Target, a DUF2249 domain-containing protein from Xanthobacter (possibly a single domain of it): MQLLLPDPIDVREIPARIRHVTNLSILDQLKPGEAVRIVNGHDPLPLRLQMEAVHGAAFSWTYVEQGPEVWQIEIGRLGAAGSGSDPGDTGDLPPGPSCTCGGH

Starting design, a 73-residue minibinder: SPVRMMKIMIKILEKALEKLFRKYPILKRIFRFLKENADPGNLKILYNFLKELYKFAKEEEAEEAEEEEEENQ

The two are predicted to dock like this:
Amino acid sequence: MQLLLPDPIDVREIPARIRHVTNLSILDQLKPGEAVRIVNGHDPLPLRLQMEAVHGAAFSWTYVEQGPEVWQIEIGRLGAAGSGSDPGDTGDLPPGPSCTCGGH
Amino acid sequence: SPVRMMKIMIKILEKALEKLFRKYPILKRIFRFLKENADPGNLKILYNFLKELYKFAKEEEAEEAEEEEEENQ
């Protein structure tokens, strides 16, 4: 993955009303093999849900920092080769039921 | 051509948004990111982003005008 920006994008600075469209524009700009880092003051679950709803499995989501005060995530656009193989990382994510656990 | 027209429209919108970018420097930084990574095949992403920012700026101005009327009552 190649980071397109040297510094993370702090989504807390984006006005809430346009945050959704701004985030989509950033994600749509990513080409396969490119990544961006974002910073938030809490787990940015709305962004994750938005990414998954619009792009499905085309993107990766990796926590770089997990709070409590600073959350940093790296979001990468997967290539065609990456989408075709999940090599051996079957134990890292709980299967399927993560939707039921997102009640926060 | 559609690409040249879109570049012209992007330039016009960038100028119209100068006040918004002063108010929200993060939006200017994101605009530069999209602009530096755009190519002729995906200028539409940049153009649509600027159109949405323009709509937001106009909505914010209208809301400020309405709030001033309510405060004067």

The site comprised a helical face of the target (V21, T22, S25, I26, D28, Q29) and nearby segments including L4, L5, D7 to I9, E13 to P15, R17, I18 and K31. The binder covered it mainly with helices 2 and 3. All structures and binding effects were computational predictions, not experimental measurements.

Step 1 combined A38->K, at a binder loop residue that grazed target Q29, with F49->M, at a helix 3 residue that rested on target T22 and S25. The pair was predicted to weaken binding and was dropped. K38 made no lasting contact, M49 kept only S25, and binder F33 and L34 also lost packing. A flexible methionine may have covered the target helix less well than a ring.

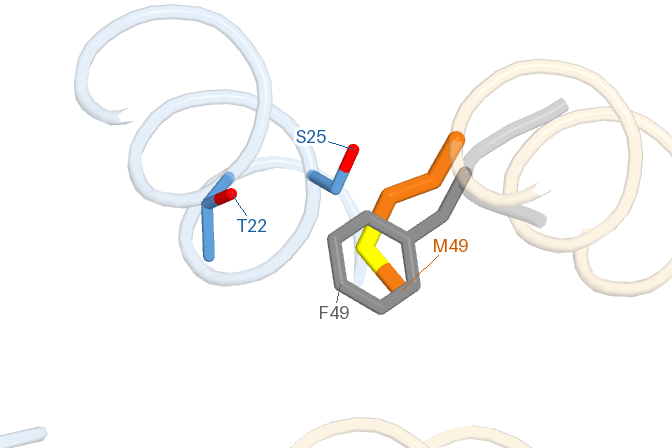
F49->M beside target T22 and S25, with the old side chain gray, the new one orange and target residues blue. These views use one predicted model apiece and draw its polar contacts as dashes; the text counts only contacts that most of the models share.

Step 2 made I30->V in helix 2, where isoleucine touched target I9, I14, T22 and I26, and F49->W, over target T22 and S25. The predicted interface was likely better than that of the running best, and both replacements were carried forward. V30 kept only T22 and I26, but W49 added packing on V21 and a hydrogen bond to T22, while binder L53 reached target I18. The indole, with its broad face and NH donor, plausibly suited this partly polar surface, although its effect was not isolated.

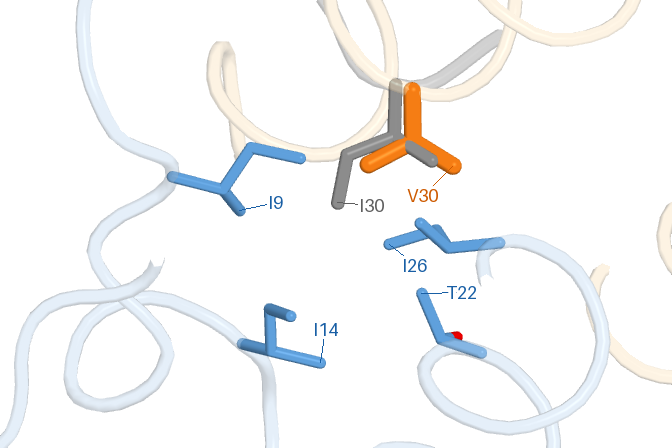
I30->V with target I9, I14, T22 and I26.

Step 3 introduced Y47->A and L53->V in helix 3. Y47 had no steady contact with the target, and L53 lay against target I18. The variant probably bound more strongly in the model and became the running best. A47 made no steady contact either, and V53 only brushed I18, so the contacts did not explain the gain.

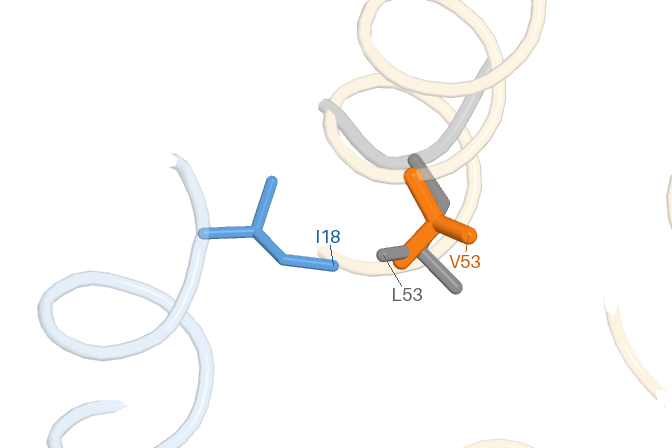
L53->V beside target I18.

Step 4 paired R29->E with A38->K, at the loop position skimming target Q29. Binder R29, in helix 2, had packed on target D7 and hydrogen-bonded to the backbone of D7 and P8. The pair was predicted to weaken binding greatly and was discarded. E29 merely grazed target L5, K38 found no stable partner, and binder N37 lost its backbone bond to target K31. Glutamate cannot donate hydrogen bonds to backbone carbonyls and may also have been repelled by D7.

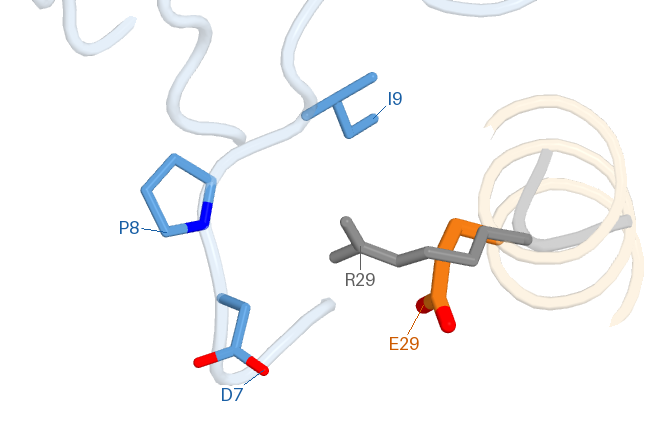
R29->E with target D7, P8 and I9.

Step 5 made L27->V, at a helix 2 leucine lying on target P15 and I18, and R29->Y, at the arginine bonded to target D7 and P8. The modelled interface was likely worse than that of the running best, which was retained. V27 scarcely reached either partner. Y29 packed on target L5 and kept the backbone bond to D7 but not to P8. Shorter hydrophobic reach and the loss of arginine's multiple donors could each have contributed.

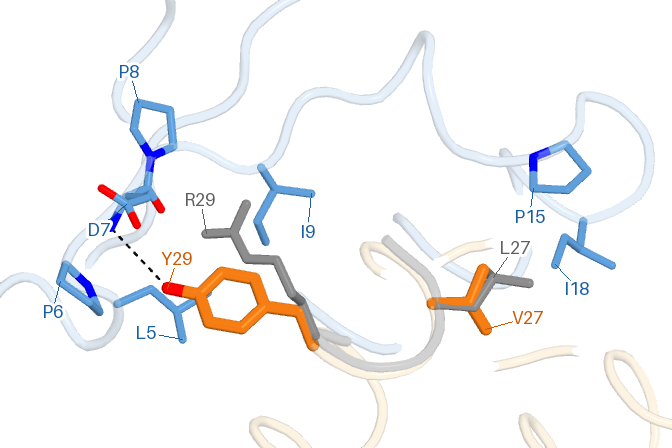
R29->Y and L27->V with target L5, D7, P8, P15, I18 and neighbours.

Step 6 combined A38->Q, next to target Q29, with N42->Y, at a helix 3 position without steady target contact. The variant probably bound less strongly in the model and was not kept. Q38 made no lasting contact. Y42 packed on target Q29 and K31, but binder N37 lost its backbone hydrogen bonds to those same residues, suggesting that the new ring displaced a more useful interaction.

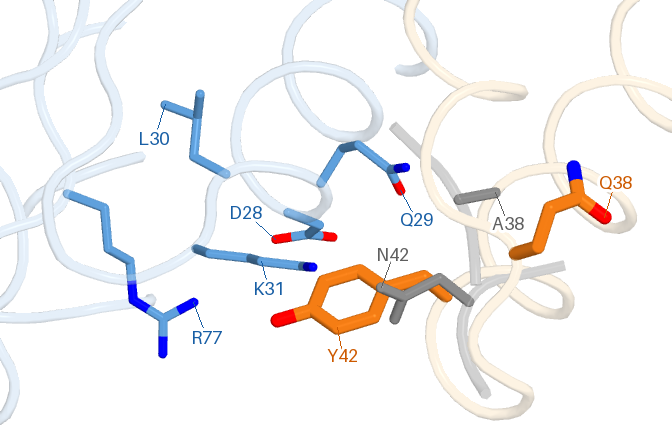
N42->Y and A38->Q with target D28, Q29, L30, K31 and R77.

Step 7 made F33->I and A38->V. In the running best, F33 of helix 2 spanned target L4, L5, I26, Q29 and V36, whereas A38 only skimmed Q29. The replacements were predicted to weaken binding and were dropped. I33 touched just L5 and I9, and V38 remained marginal. The smaller, branched side chain probably could not fill the largely hydrophobic patch that the ring had covered.

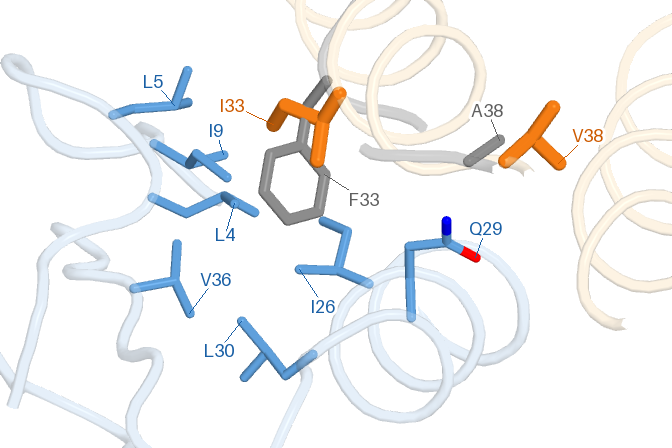
F33->I and A38->V with target L4, L5, I9, I26, Q29, L30 and V36.

Step 8 paired I26->F, at a helix 2 residue packed on target I9, E13 and I14, with E59->D, at a helix 3 glutamate salt-bridged to target R17. The predicted interface was likely far worse than that of the running best, and neither replacement was kept. F26 added target D10 to its contacts, but binder R29 lost its bond to target P8, and D59 hardly reached R17. The bulkier ring may have disturbed the fit along this target loop.

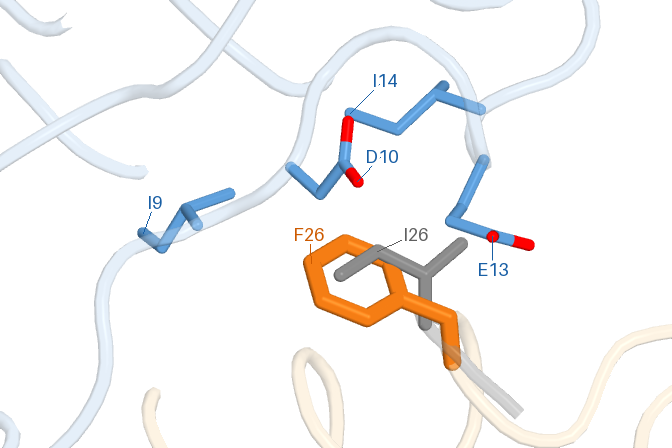
I26->F with target I9, D10, E13 and I14.

Step 9 made I26->R, again over target I9, E13 and I14, and E63->N, at the other helix 3 glutamate paired with target R17. The variant probably bound less strongly in the model and was set aside. R26 formed a salt bridge with target D10, but left I9 and I14 and approached the like charge of target R12. N63 had no steady contact. The new ion pair apparently did not repay the lost packing and the lost bridge to R17.

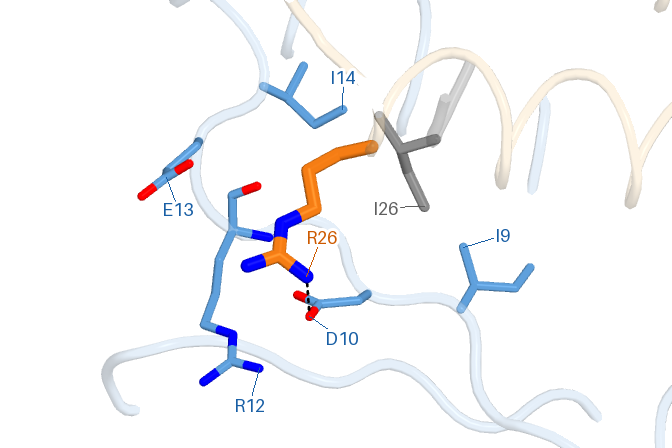
I26->R with target I9, D10, R12, E13 and I14.

Step 10 combined N42->V, at a position with no steady target contact, with W49->L, at the tryptophan that packed on target T22 and S25 and hydrogen-bonded to T22. The pair was predicted to weaken binding sharply and was discarded. V42 stayed out of contact, and L49 touched target V21, T22 and S25 without the hydrogen bond. Binder F33 also lost target V36, and binder N37 lost target Q29. As with methionine earlier, the result was consistent with a preference for an aromatic side chain at position 49.

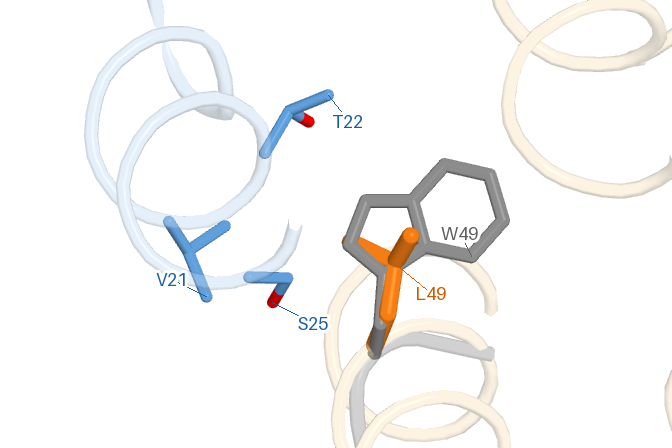
W49->L with target V21, T22 and S25.

Step 11 made L27->R, at the leucine on target P15 and I18, and A38->G, in the loop beside target Q29. The computed interface was likely much worse than that of the running best, which stood. The variant could not be placed reliably on the target, so no new contacts could be assigned. Burying a charge against nonpolar residues was one plausible cause, and a looser glycine loop was another.

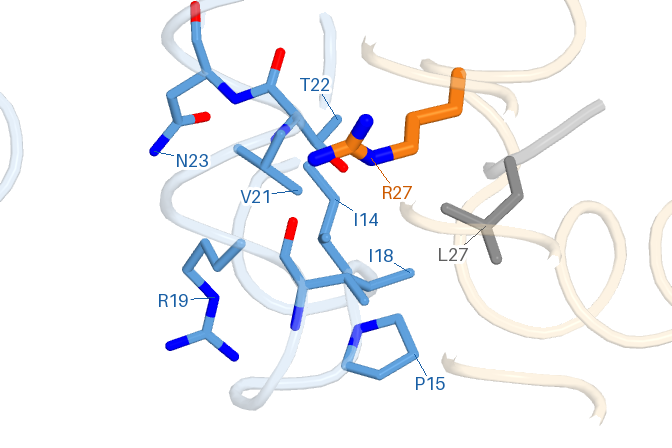
L27->R, superposed on the earlier design's pose, with target I14, P15, I18, T22 and neighbours.

Step 12 paired L34->R, at a helix 2 leucine resting on target S25 and Q29, with D39->H, at a loop residue just touching target K31. The variant probably bound far less strongly in the model and was dropped. R34 hydrogen-bonded to the S25 backbone but left Q29, and H39 packed on K31. Binder F33 lost target V36, and binder N37 lost its bond to K31. The long, charged arginine may have unsettled its neighbours along helix 2.

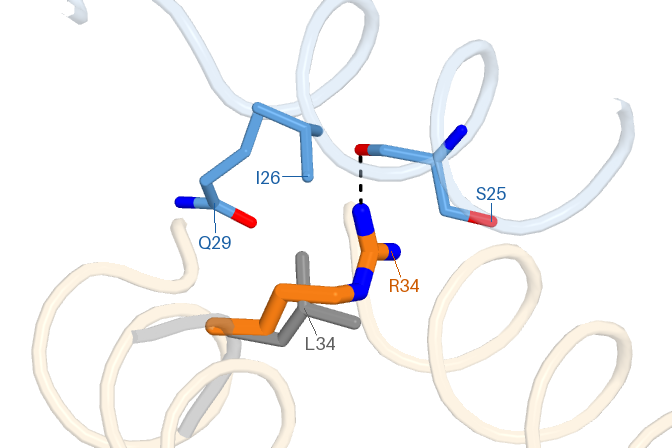
L34->R with target S25, I26 and Q29.

Step 13 replaced both of those leucines, with L27->K over target P15 and I18 and L34->V over target S25 and Q29. The pair was predicted to weaken binding severely and was not kept. The binding pose was again too uncertain for contacts to be read. The parallel with step 11 suggested that position 27 tolerated positive charge poorly, although the shorter V34 could have shared responsibility.

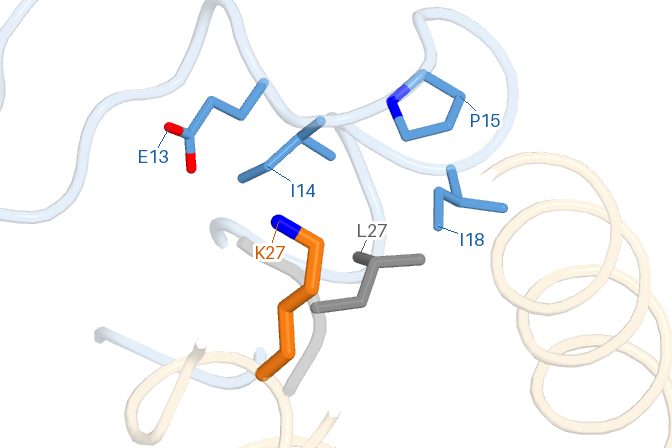
L27->K with target E13, I14, P15 and I18.

Step 14 made E52->R, at a helix 3 residue lying on target V21, and E59->D, at the glutamate bridged to target R17. The predicted interface was likely about equal to that of the running best, which remained in place. R52 still packed on V21, presumably because either charge could offer an aliphatic stem, and D59 again only grazed R17. Unless the two effects cancelled, this bridge was dispensable, pointing to I26->F as the likelier cause of the loss in step 8.

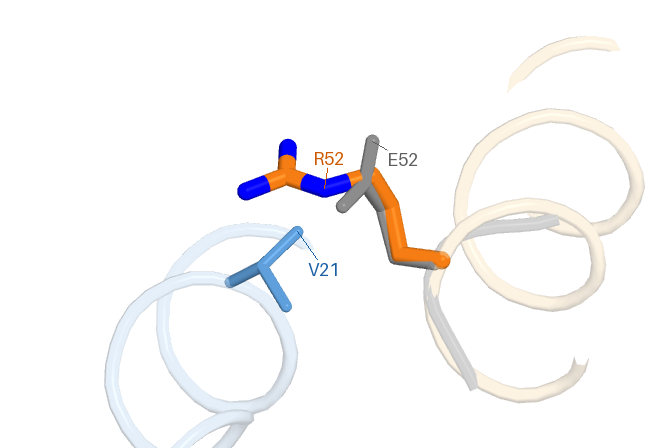
E52->R beside target V21.

Step 15 combined L34->F, over target S25 and Q29, with F56->W, at a helix 3 ring packed on target P15, R17 and I18. The variant probably bound less strongly in the model and was set aside. F34 added target I26, W56 kept the same partners, and binder E60 took over the R17 bridge from E59. The contacts offered no clear explanation, though the larger side chains may have crowded the interface.

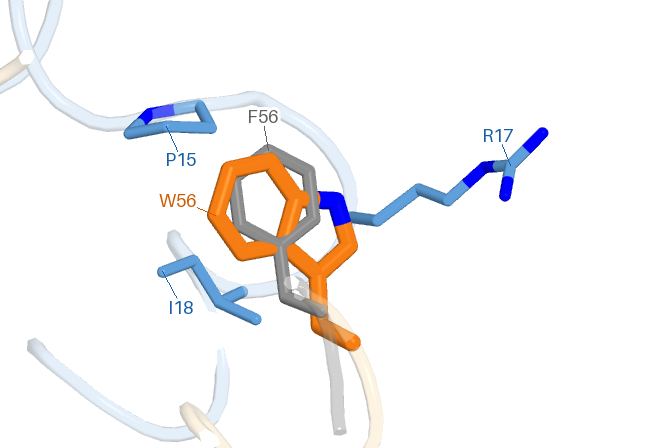
F56->W with target P15, R17 and I18.

Step 16 made N37->D and I45->Y. N37, in helix 2, had packed on target Q29 and formed backbone hydrogen bonds with Q29 and K31, while I45, in helix 3, lay on target S25, D28 and Q29. The pair was predicted to weaken binding and was dropped. D37 kept its bond to K31 and gained a salt bridge there and packing on target L4, but it left Q29 and neared the negative charge of target E34. Y45 barely reached Q29, and binder F33 lost it. Poorer packing around Q29 probably outweighed the new ion pair.

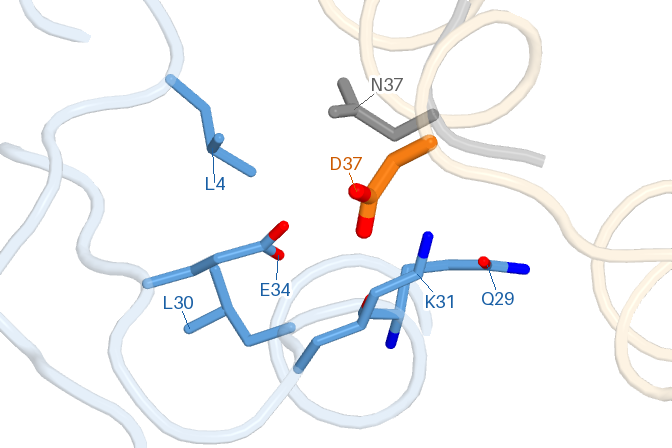
N37->D with target L4, Q29, L30, K31 and E34.

The best design overall came from step 3 and carried I30->V, Y47->A, F49->W and L53->V. Its interface was modelled with confidence, and it was predicted to bind better than the starting design.

Final design: SPVRMMKIMIKILEKALEKLFRKYPILKRVFRFLKENADPGNLKILANWLKEVYKFAKEEEAEEAEEEEEENQ

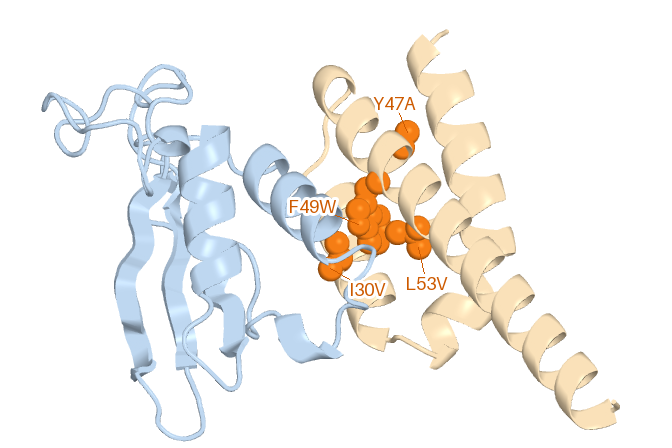
The final complex, with the target pale blue, the binder pale orange and side chains that differ from the start as orange spheres.

Because replacements came in pairs, preferences at single positions remained inferences. The predictions favored a closely fitted hydrophobic core: binder I26 on target I9 and I14, L27 and F56 on target P15 and I18, F33 across target L4, L5, I26 and V36, and L34 and I45 on target S25 and Q29. They favored tryptophan at binder position 49, hydrogen-bonded to target T22, together with valines at 30 and 53. Around this core they favored binder R29 bonded to the target D7 and P8 backbone, N37 bonded to target Q29 and K31, and glutamate near target R17, while position 52 appeared to accept either charge. They disfavored positive charge at binder positions 26, 27 and 34, acids at 29 and 37, larger rings at 26, 34, 42, 45 and 56, smaller side chains at 27 and 33, and nonaromatic ones at 49, especially where a new contact came at the cost of existing packing or backbone hydrogen bonds.